The target is a nuclear transport factor 2 family protein from Kineosporia.

Target sequence: MDAFEQTVRRYLALLATGTTAEIIDCFAPGATVEDPAGGPVLTGPAELQKLYGSLESTQRATDLHWLRVGGPCAVFGFSVSAGAHEIDVVEVMTFDAEARITSMRAFWGPDDIMTHSSPTTAEPAPR

Starting minibinder sequence: MRTARAIFRLAFGAGDALKDAYARALETGDESGLDESDRERFRFQRRTFGKPFRDLLEEYAREQ

Predicted starting complex, target first:
């Protein structure tokens, strides 16, 4: 498995069930985050802690839909869900030589937030 | 049960400690409970997400 693909999959797994510290450890020192893209650029442990630390005590899941690696970059689509809510996101990441994330921009907006009417059975899982 | 709490924290990165300050800023315009970084994020989120942001924050504030 490509090292950048491994980082993306690890990041998504940690986003679902990892600690804030484990998520932040996926990033290189000085890495930048825009979430969503066009918003304030976050950098440094304190700002990343604010972003990812808000997930603590939240039951959540992630599901990778597609991934493309090109050069030192990856572009991927995934969903994050909690309760009846789901967000569809496209992210672009860049990496250093140790496959740590050097930048991340998340592309999503108000139309990508979905609230499900809690069907009696789970919808077919994305595969 | 606490579905607005989960999605609001996930989408907007504003946990329980910021909930009351966000709600106050939205309802009254009083942003004094937000530090500079949080204020920039709040303003961007409100502007960019509009009604979904307001609705989820109001639901979250009611969930206690």
């Amino acid at each position: 498995m490509d090292a950048f693909e491994q980082t993306v999959r690890r990041y998504l797994a940690l986003l679902a069930t990892g600690t804030t510290a484990e998520i932040i450890d996926c990033f290189a020192p000085g890495a930048t985050v825009e979430d969503p893209a066009g918003g304030p650029v976050l950098t440094g442990p304190a700002e990343l802690q604010k972003l990812y630390g808000s997930l603590e005590s939240t039951q959540r899941a992630t599901d990778l839909h597609w991934l493309r690696v090109g050069g030192p970059c990856a572009v991927f689509g995934f969903s994050v869900s909690a309760g009846a809510h789901e967000i569809d996101v496209v992210e672009v990441m860049t990496f250093d030589a140790e496959a740590r994330i050097t930048s991340m921009r998340a592309f999503w907006g108000p139309d990508d937030i979905m609230t499900h009417s809690s069907p009696t059975t789970a919808e077919p899982a994305p595969r | 049960m606490r579905t607005a709490r989960a999605i609001f924290r996930l989408a907007f990165g504003a946990g329980d400690a910021l909930k009351d300050a966000y709600a106050r800023a939205l309802e009254t315009g009083d942003e004094s409970g937000l530090d500079e970084s949080d204020r920039e994020r709040f303003r961007f989120q409100r502007r960019t997400f509009g009604k979904p942001f307001r609705d989820l924050l109001e639901e979250y504030a009611r969930e206690q």

Every structure and binding effect described here is computed, and none has been measured.

With the binder's arginine 5 changed to tyrosine, arginine 41 to glutamine and phenylalanine 44 to valine, is binding tightened or loosened?

Loosened, according to the prediction, so the starting design remains the reference, the best so far and the base for new mutations. Its Phe44 lies against the target's Pro36, Gly38, Gly39 and Pro40, while both arginines only graze the target. The variant cannot be placed reliably. Valine may be too small to cover that loop, although any of the three mutations could contribute.

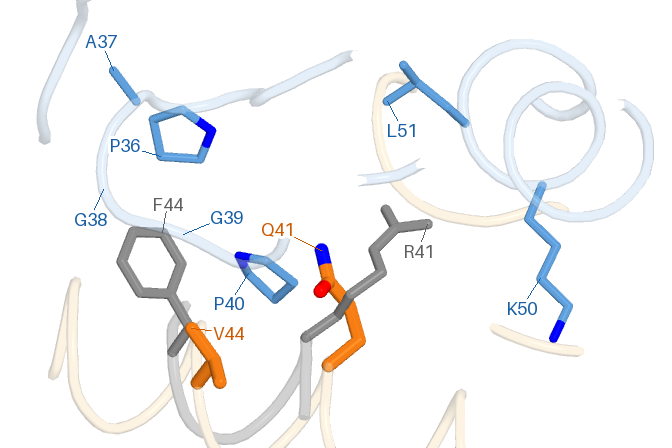
Phenylalanine 44 to valine and arginine 41 to glutamine near the target's Pro36 to Pro40 and Lys50, with old side chains gray, new ones orange and target residues blue. These views use one predicted model apiece and draw its polar contacts as dashes; the description keeps to bonds found in a majority of the models.

Which way does affinity move with glycine 13 to methionine and phenylalanine 49 to lysine?

Downward, as computed, and the reference stands. The binder's Phe49 rests on the target's Pro36, Trp108, Gly109, Pro110 and Ile113, a largely nonpolar patch that probably suits a charged lysine poorly. Methionine also adds bulk where Gly13 skims the target's Lys50, Leu51 and Ser54. No dependable model of the complex emerges to show which matters more.

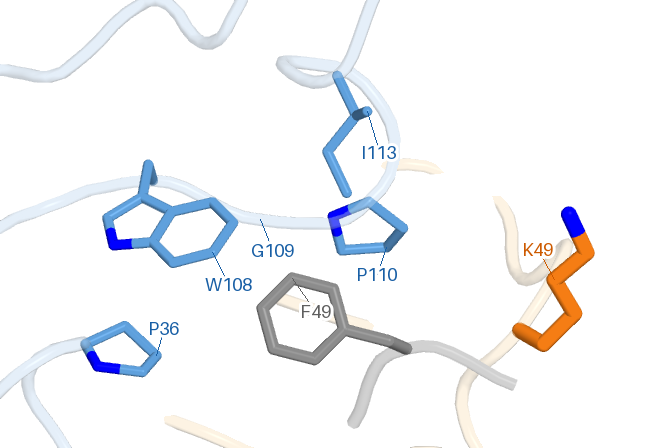
Phenylalanine 49 to lysine, overlaid on the earlier design's pose, beside the target's Pro36, Trp108, Pro110 and Ile113.

If a variant with glutamate 40 to alanine and glutamate 58 to arginine were made, would it lose grip on the target?

No, its grip is predicted to tighten, and it becomes the reference. Glu40 hardly reaches the target's Pro40, whereas Ala40 settles against it, and a methyl group is plausibly a better neighbor for a proline ring than a carboxylate. Position 58 makes no lasting contact with either side chain, but an indirect benefit from its charge reversal cannot be excluded.

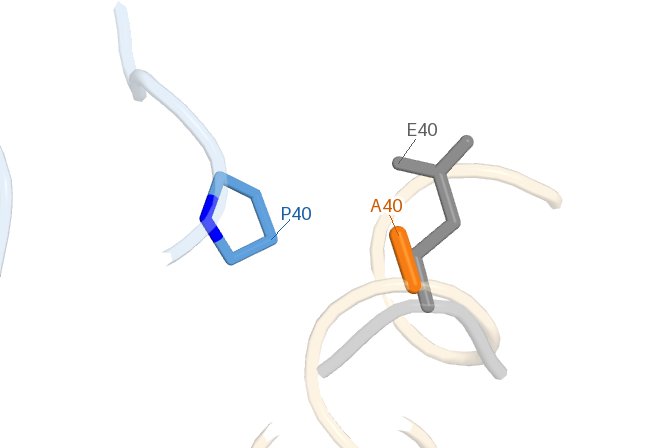
Glutamate 40 to alanine beside the target's Pro40.

How does predicted affinity change with arginine 41 to alanine and tyrosine 60 to tryptophan?

Predicted affinity falls, and neither mutation is kept. In the current reference, Arg41 leans on the target's Leu42, a contact alanine is probably too short to make. Tyr60 has no regular partner on the target. That points toward position 41, though the variant's placement is too uncertain to confirm it.

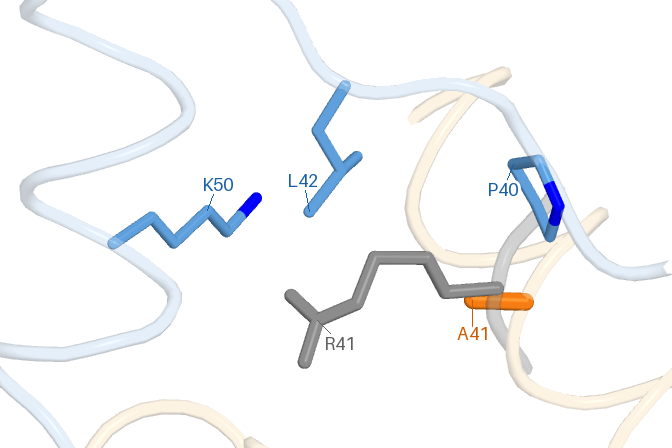
Arginine 41 to alanine near the target's Pro40, Leu42 and Lys50.

After alanine 6 to isoleucine, glycine 15 to asparagine and glutamine 45 to phenylalanine, how well does this binder bind?

It is expected to bind about as well as before, so the reference is unchanged. Ile6 reaches the target's Ala82 and His85, and Phe45 meets its Pro36. The binder's Arg41 also gains contact with the target's Pro40 and a hydrogen bond to the target's Asp35 backbone. However, Asn15 gives up a faint touch on the target's Ser54, and Arg5 loses its hydrogen bond to the target's Ser57. The gains and losses may cancel.

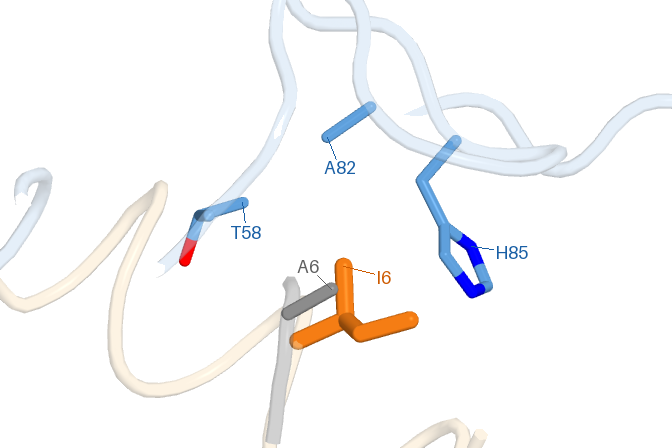
Alanine 6 to isoleucine near the target's Thr58, Ala82 and His85.

With phenylalanine 44 to tryptophan and phenylalanine 49 to leucine, is binding tightened or loosened?

Greatly loosened, the prediction says, and the variant is dropped. Both phenylalanines touch the target's Pro36, with Phe44 extending toward its Pro40 and Phe49 toward its Trp108. The replacements remain hydrophobic, yet no convincing bound arrangement is found. This suggests that size and shape matter at one or both positions.

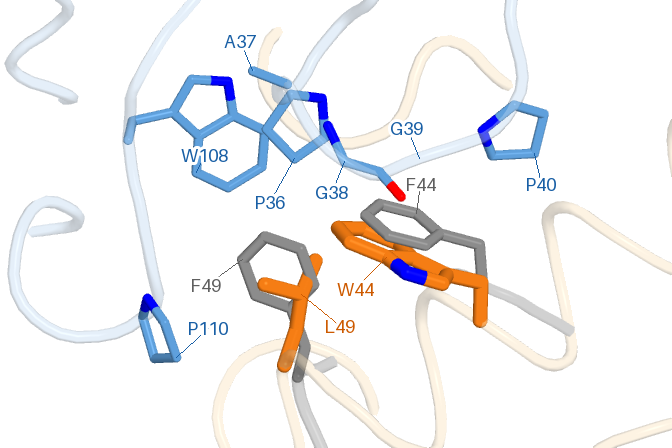
Phenylalanine 44 to tryptophan and phenylalanine 49 to leucine with the target's Pro36 to Pro40, Trp108 and Pro110.

Which direction does affinity take with isoleucine 7 to leucine and threonine 48 to lysine?

Upward, as modelled, and both mutations carry forward. Leu7 keeps isoleucine's contacts with the target's His85 and Ile113 but loses the one with Ile87. Lys48 brushes the target's Trp108, Gly109 and Pro110, where threonine brushes only Pro110. These small shifts do not explain the gain.

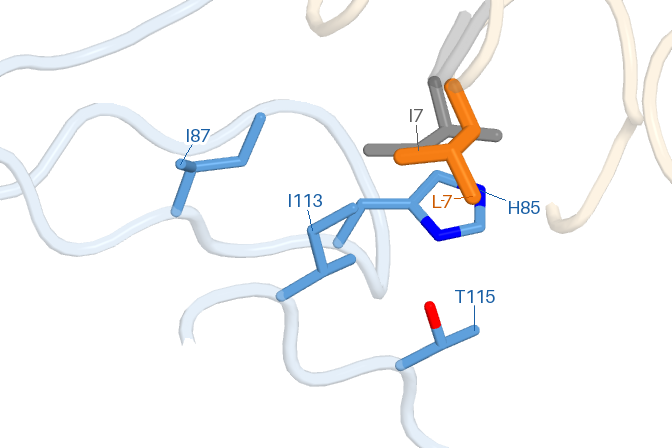
Isoleucine 7 to leucine among the target's His85, Ile87, Ile113 and Thr115.

Would a variant with arginine 2 to proline, leucine 7 to isoleucine and phenylalanine 44 to methionine lose grip?

Yes, its predicted grip loosens sharply, and the reference stays. Arg2 touches the target's Ala84 and hydrogen-bonds to the backbone of its His116, a bond proline cannot donate. Methionine puts a flexible chain in place of the flat ring on the target's Pro36 to Pro40 loop, and position 7 reverts to its starting residue. With no trustworthy structure for the variant, all three remain possible causes.

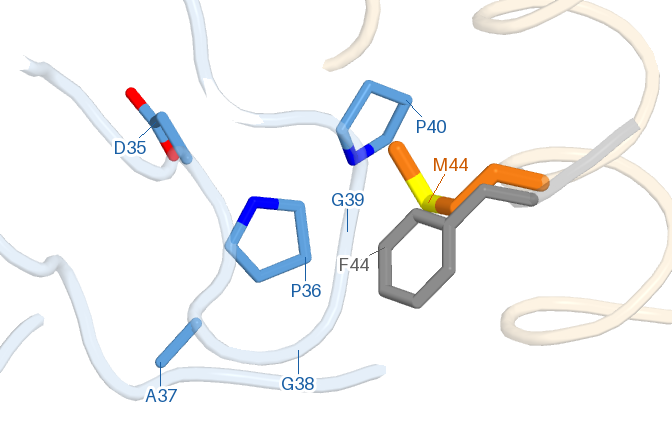
Phenylalanine 44 to methionine beside the target's Asp35 to Pro40.

What happens to predicted affinity with aspartate 38 to asparagine and lysine 48 to histidine?

Predicted affinity falls steeply, so both are discarded. The binder's Asp38 forms a salt bridge with the target's Lys50, and asparagine has a similar shape but no charge. Since Lys48 only skirts the target, losing that bridge is the likelier cause, but the variant's own contacts cannot be established.

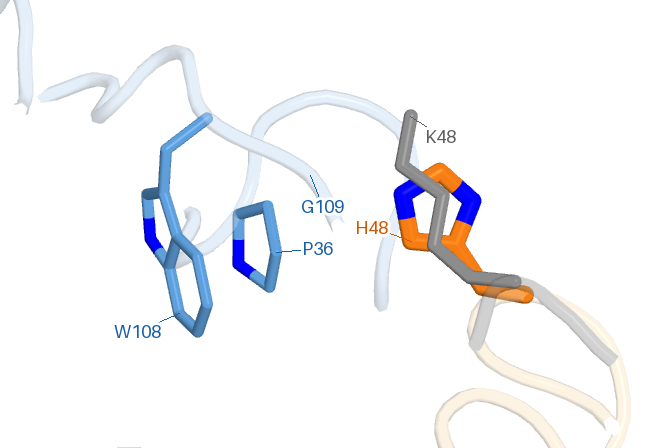
Lysine 48 to histidine near the target's Pro36, Trp108 and Gly109.

After arginine 2 to methionine and leucine 7 to alanine, how well does the binder bind?

Less well than before, by the computed result, and the reference holds. Met2 lies against the target's Ala84 and His85 but lacks arginine's hydrogen bond to the His116 backbone. Ala7 still touches the target's His85 but no longer reaches Ile113. Either loss could account for the decline.

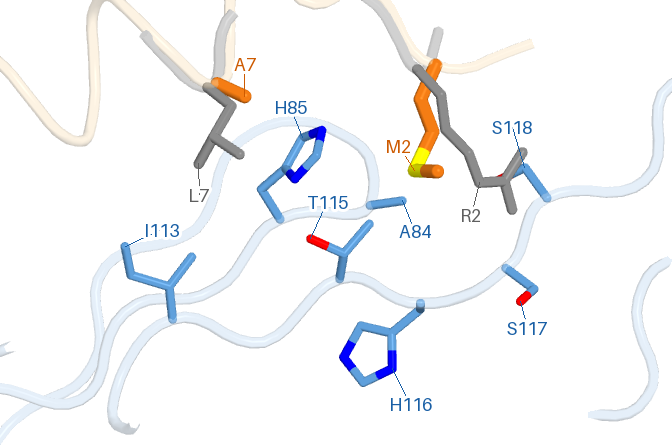
Arginine 2 to methionine and leucine 7 to alanine near the target's Ala84, His85, Ile113 and His116.

With threonine 3 to glutamate, alanine 6 to isoleucine and proline 52 to leucine, is binding tightened or loosened?

Tightened, by the look of the prediction, giving a new reference. Positions that had little or no contact now engage the target: Glu3 hydrogen-bonds through its own backbone to the target's His85, Ile6 nestles against its Ala82 and His85, and Leu52 covers its Pro110. The bond from the binder's Arg5 to the target's Ser57 is lost. Ile6 also appears in the fifth round with no net benefit, so it cannot simply be given the credit.

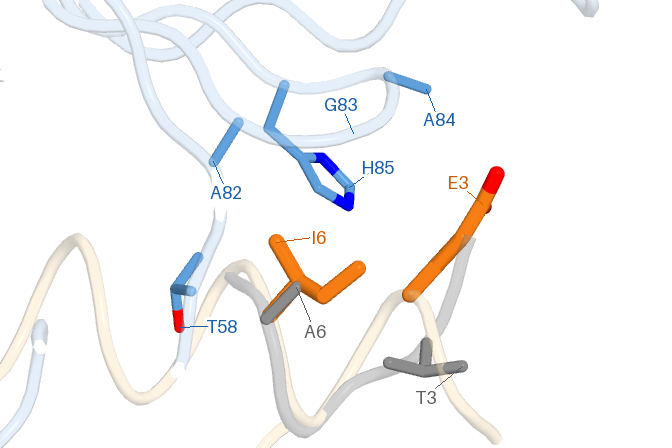
Threonine 3 to glutamate and alanine 6 to isoleucine beside the target's Thr58 and Ala82 to His85.

Which way does affinity move with alanine 11 to tryptophan and alanine 40 to phenylalanine?

Far downward, as predicted, and neither is retained. Ala11 sits against the target's Trp108, and Ala40 against its Pro40. Where a methyl group already reaches the target, a large ring may push the surfaces apart. Such crowding is an inference, since the variant has no well-defined position on the target.

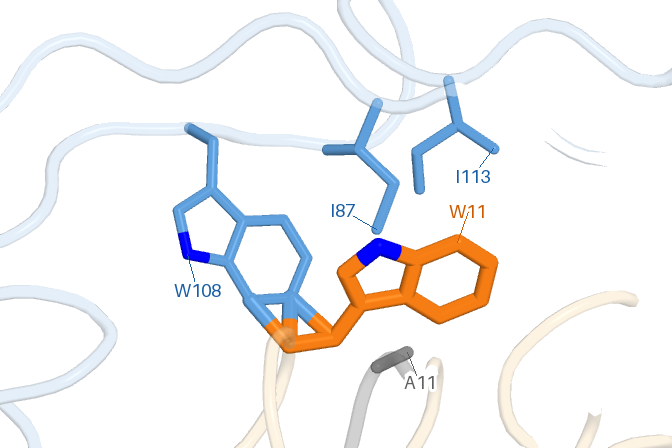
Alanine 11 to tryptophan near the target's Ile87, Trp108 and Ile113.

If leucine 7 were changed to arginine and glycine 13 to glutamine, would the binder lose grip?

Yes, its modelled grip loosens greatly, and the variant is set aside. Gln13 gains a hydrogen bond to the target's Asp35 and rests on its Leu51, while the binder's Leu10 picks up the target's His85. Arg7 keeps the contact with His85 but loses the target's Ile113, and the binder's Ala11 parts from the target's Trp108. The new contacts apparently cannot make up for the lost nonpolar packing.

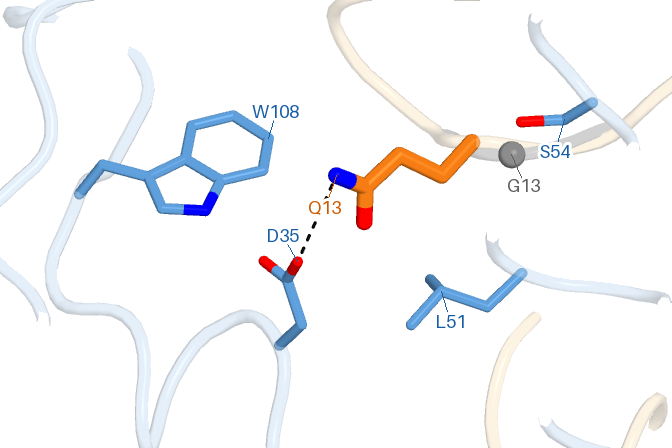
Glycine 13 to glutamine among the target's Asp35, Leu51, Ser54 and Trp108.

How does predicted affinity respond to glutamate 3 to tryptophan, phenylalanine 49 to isoleucine and leucine 52 to methionine?

Predicted affinity drops a long way, leaving the reference in place. Phe49 and Leu52 both rest on the target's Pro110, while Glu3 bonds to its His85, so two parts of the interface change at once. The new complex cannot be modelled with confidence. Branched isoleucine may be a poor substitute for the ring spanning the target's Pro36 and Trp108, in keeping with the earlier rounds that replace Phe49.

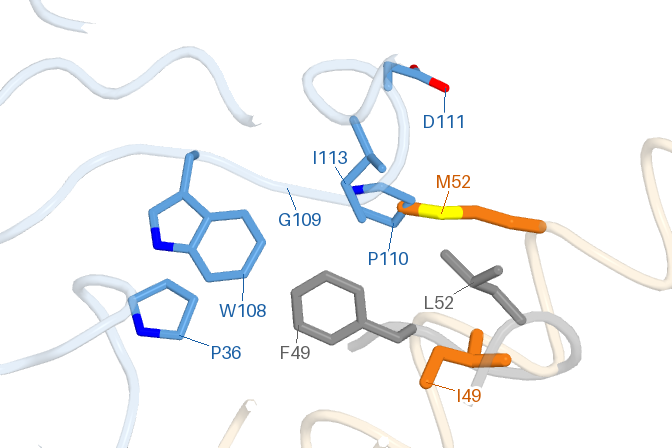
Phenylalanine 49 to isoleucine and leucine 52 to methionine, overlaid on the earlier design's pose, near the target's Pro36, Trp108 and Pro110.

After aspartate 38 to glutamine and phenylalanine 44 to isoleucine, how well does the binder bind?

It is expected to bind far less well, and both mutations are left behind. Neutral glutamine cannot reproduce the salt bridge to the target's Lys50, and isoleucine has no flat face to lay over its Gly38 and Gly39. Either could be responsible, and where this variant would sit is unresolved.

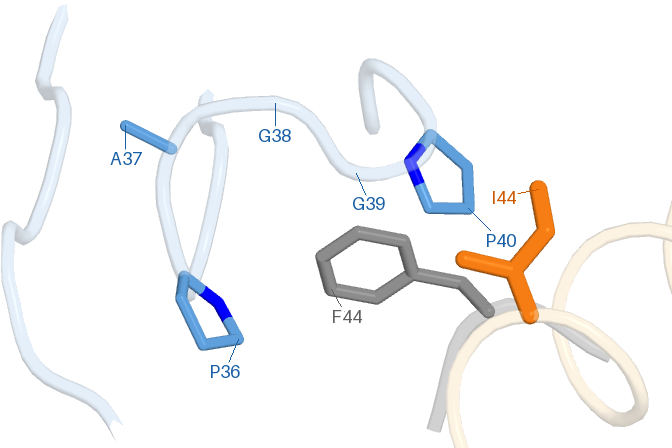
Phenylalanine 44 to isoleucine, overlaid on the earlier design's pose, beside the target's Pro36 to Pro40.

With arginine 5 to glutamate and tyrosine 60 to tryptophan, is binding tightened or loosened?

Tightened, the computation suggests, and this variant becomes the reference. Neither position holds a steady contact with the target before or after. Elsewhere, the binder's Ile6 gains contact with the target's Gly83, and Leu10 with the target's Ser81, so the first helix may be seated a little differently. Trp60 is also part of the fourth round, and its acceptance here adds to the suspicion that removing Arg41 causes that setback.

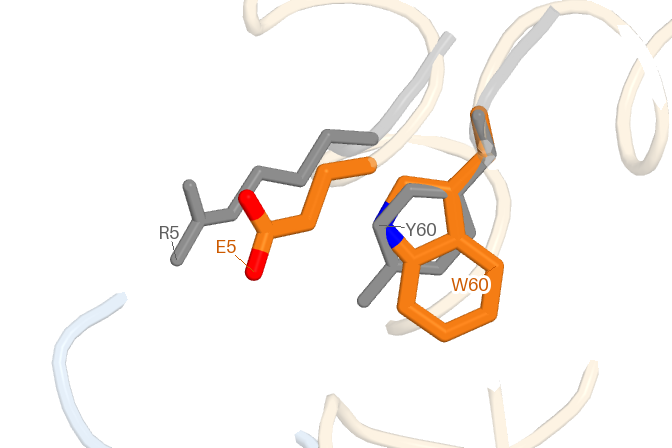
Arginine 5 to glutamate and tyrosine 60 to tryptophan, with no target residue close enough to be drawn.

Which direction does affinity take with glutamate 3 to tryptophan and arginine 41 to lysine?

Sharply downward, as computed, so the reference stands. By now Glu3 hydrogen-bonds to the target's Ala84 backbone and to His85, in addition to the bond from its own backbone, which is all that Trp3 keeps. Lys41 preserves the positive charge but merely grazes the target's Pro40, where arginine leans on Leu42. The binder's Ile6 and Ser37 also lose their packing against the target's Gly83 and Glu47, respectively. Both mutations plausibly contribute.

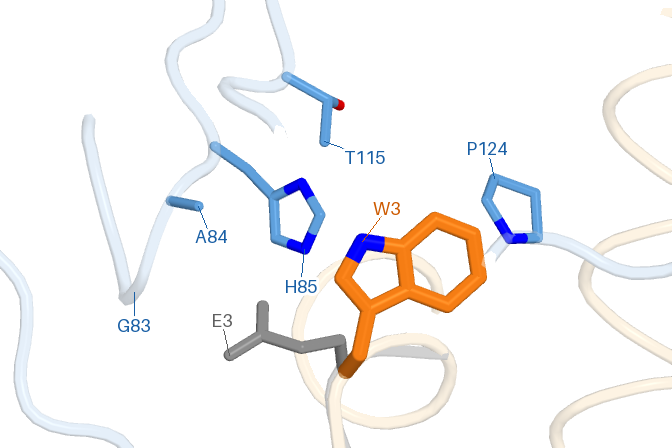
Glutamate 3 to tryptophan near the target's Gly83, Ala84, His85 and Thr115.

Which design comes out best overall?

The one from the sixteenth round, which has a confidently modelled interface and is predicted to bind far better than the start. It carries threonine 3 to glutamate, arginine 5 to glutamate, alanine 6 to isoleucine, isoleucine 7 to leucine, glutamate 40 to alanine, threonine 48 to lysine, proline 52 to leucine, glutamate 58 to arginine and tyrosine 60 to tryptophan.

Final sequence: MREAEILFRLAFGAGDALKDAYARALETGDESGLDESDRARFRFQRRKFGKLFRDLLREWAREQ

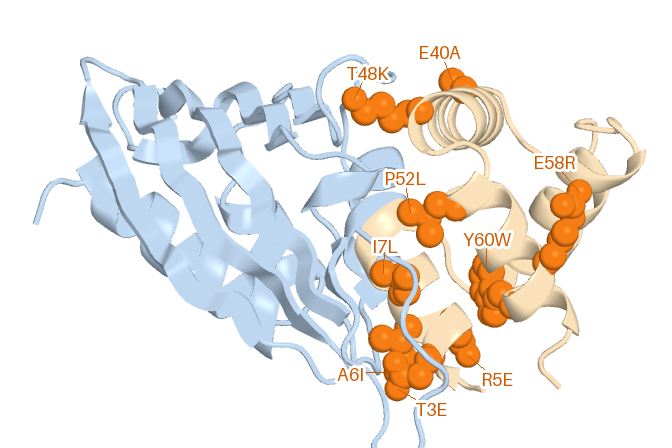
The whole final complex, with the target pale blue, the binder pale orange and the side chains that differ from the start as orange spheres.

What does this target want from a binder?

The predictions favor phenylalanine at binder positions 44 and 49, over the target's proline- and glycine-rich loops, with Leu52 alongside on the target's Pro110. Nearby they favor a small residue at 40, arginine at 41 against the target's Leu42, and a negative charge at 38, which joins the binder's Asp35 in pairing with the target's Lys50.

On the first helix, they favor a nonpolar face of Ile6, Leu7, Leu10 and Ala11 against the target's Val80 to Ile87 stretch, Trp108 and Ile113. Hydrogen bonds flank it, from Glu3 to the target's Ala84 and His85, and from Arg9 to its Ser54 and Glu56. The binder's Arg9, Leu10 and Asp35 are never mutated, so their roles rest on modelled contacts alone.

The predictions argue against replacing either phenylalanine or Arg41, neutralizing Asp38, shrinking or charging Leu7, placing tryptophan at 3, and adding bulk at 11, 13 or 40. Every round changes several residues together, so these preferences are best supported where they recur, above all at Phe44 and Phe49.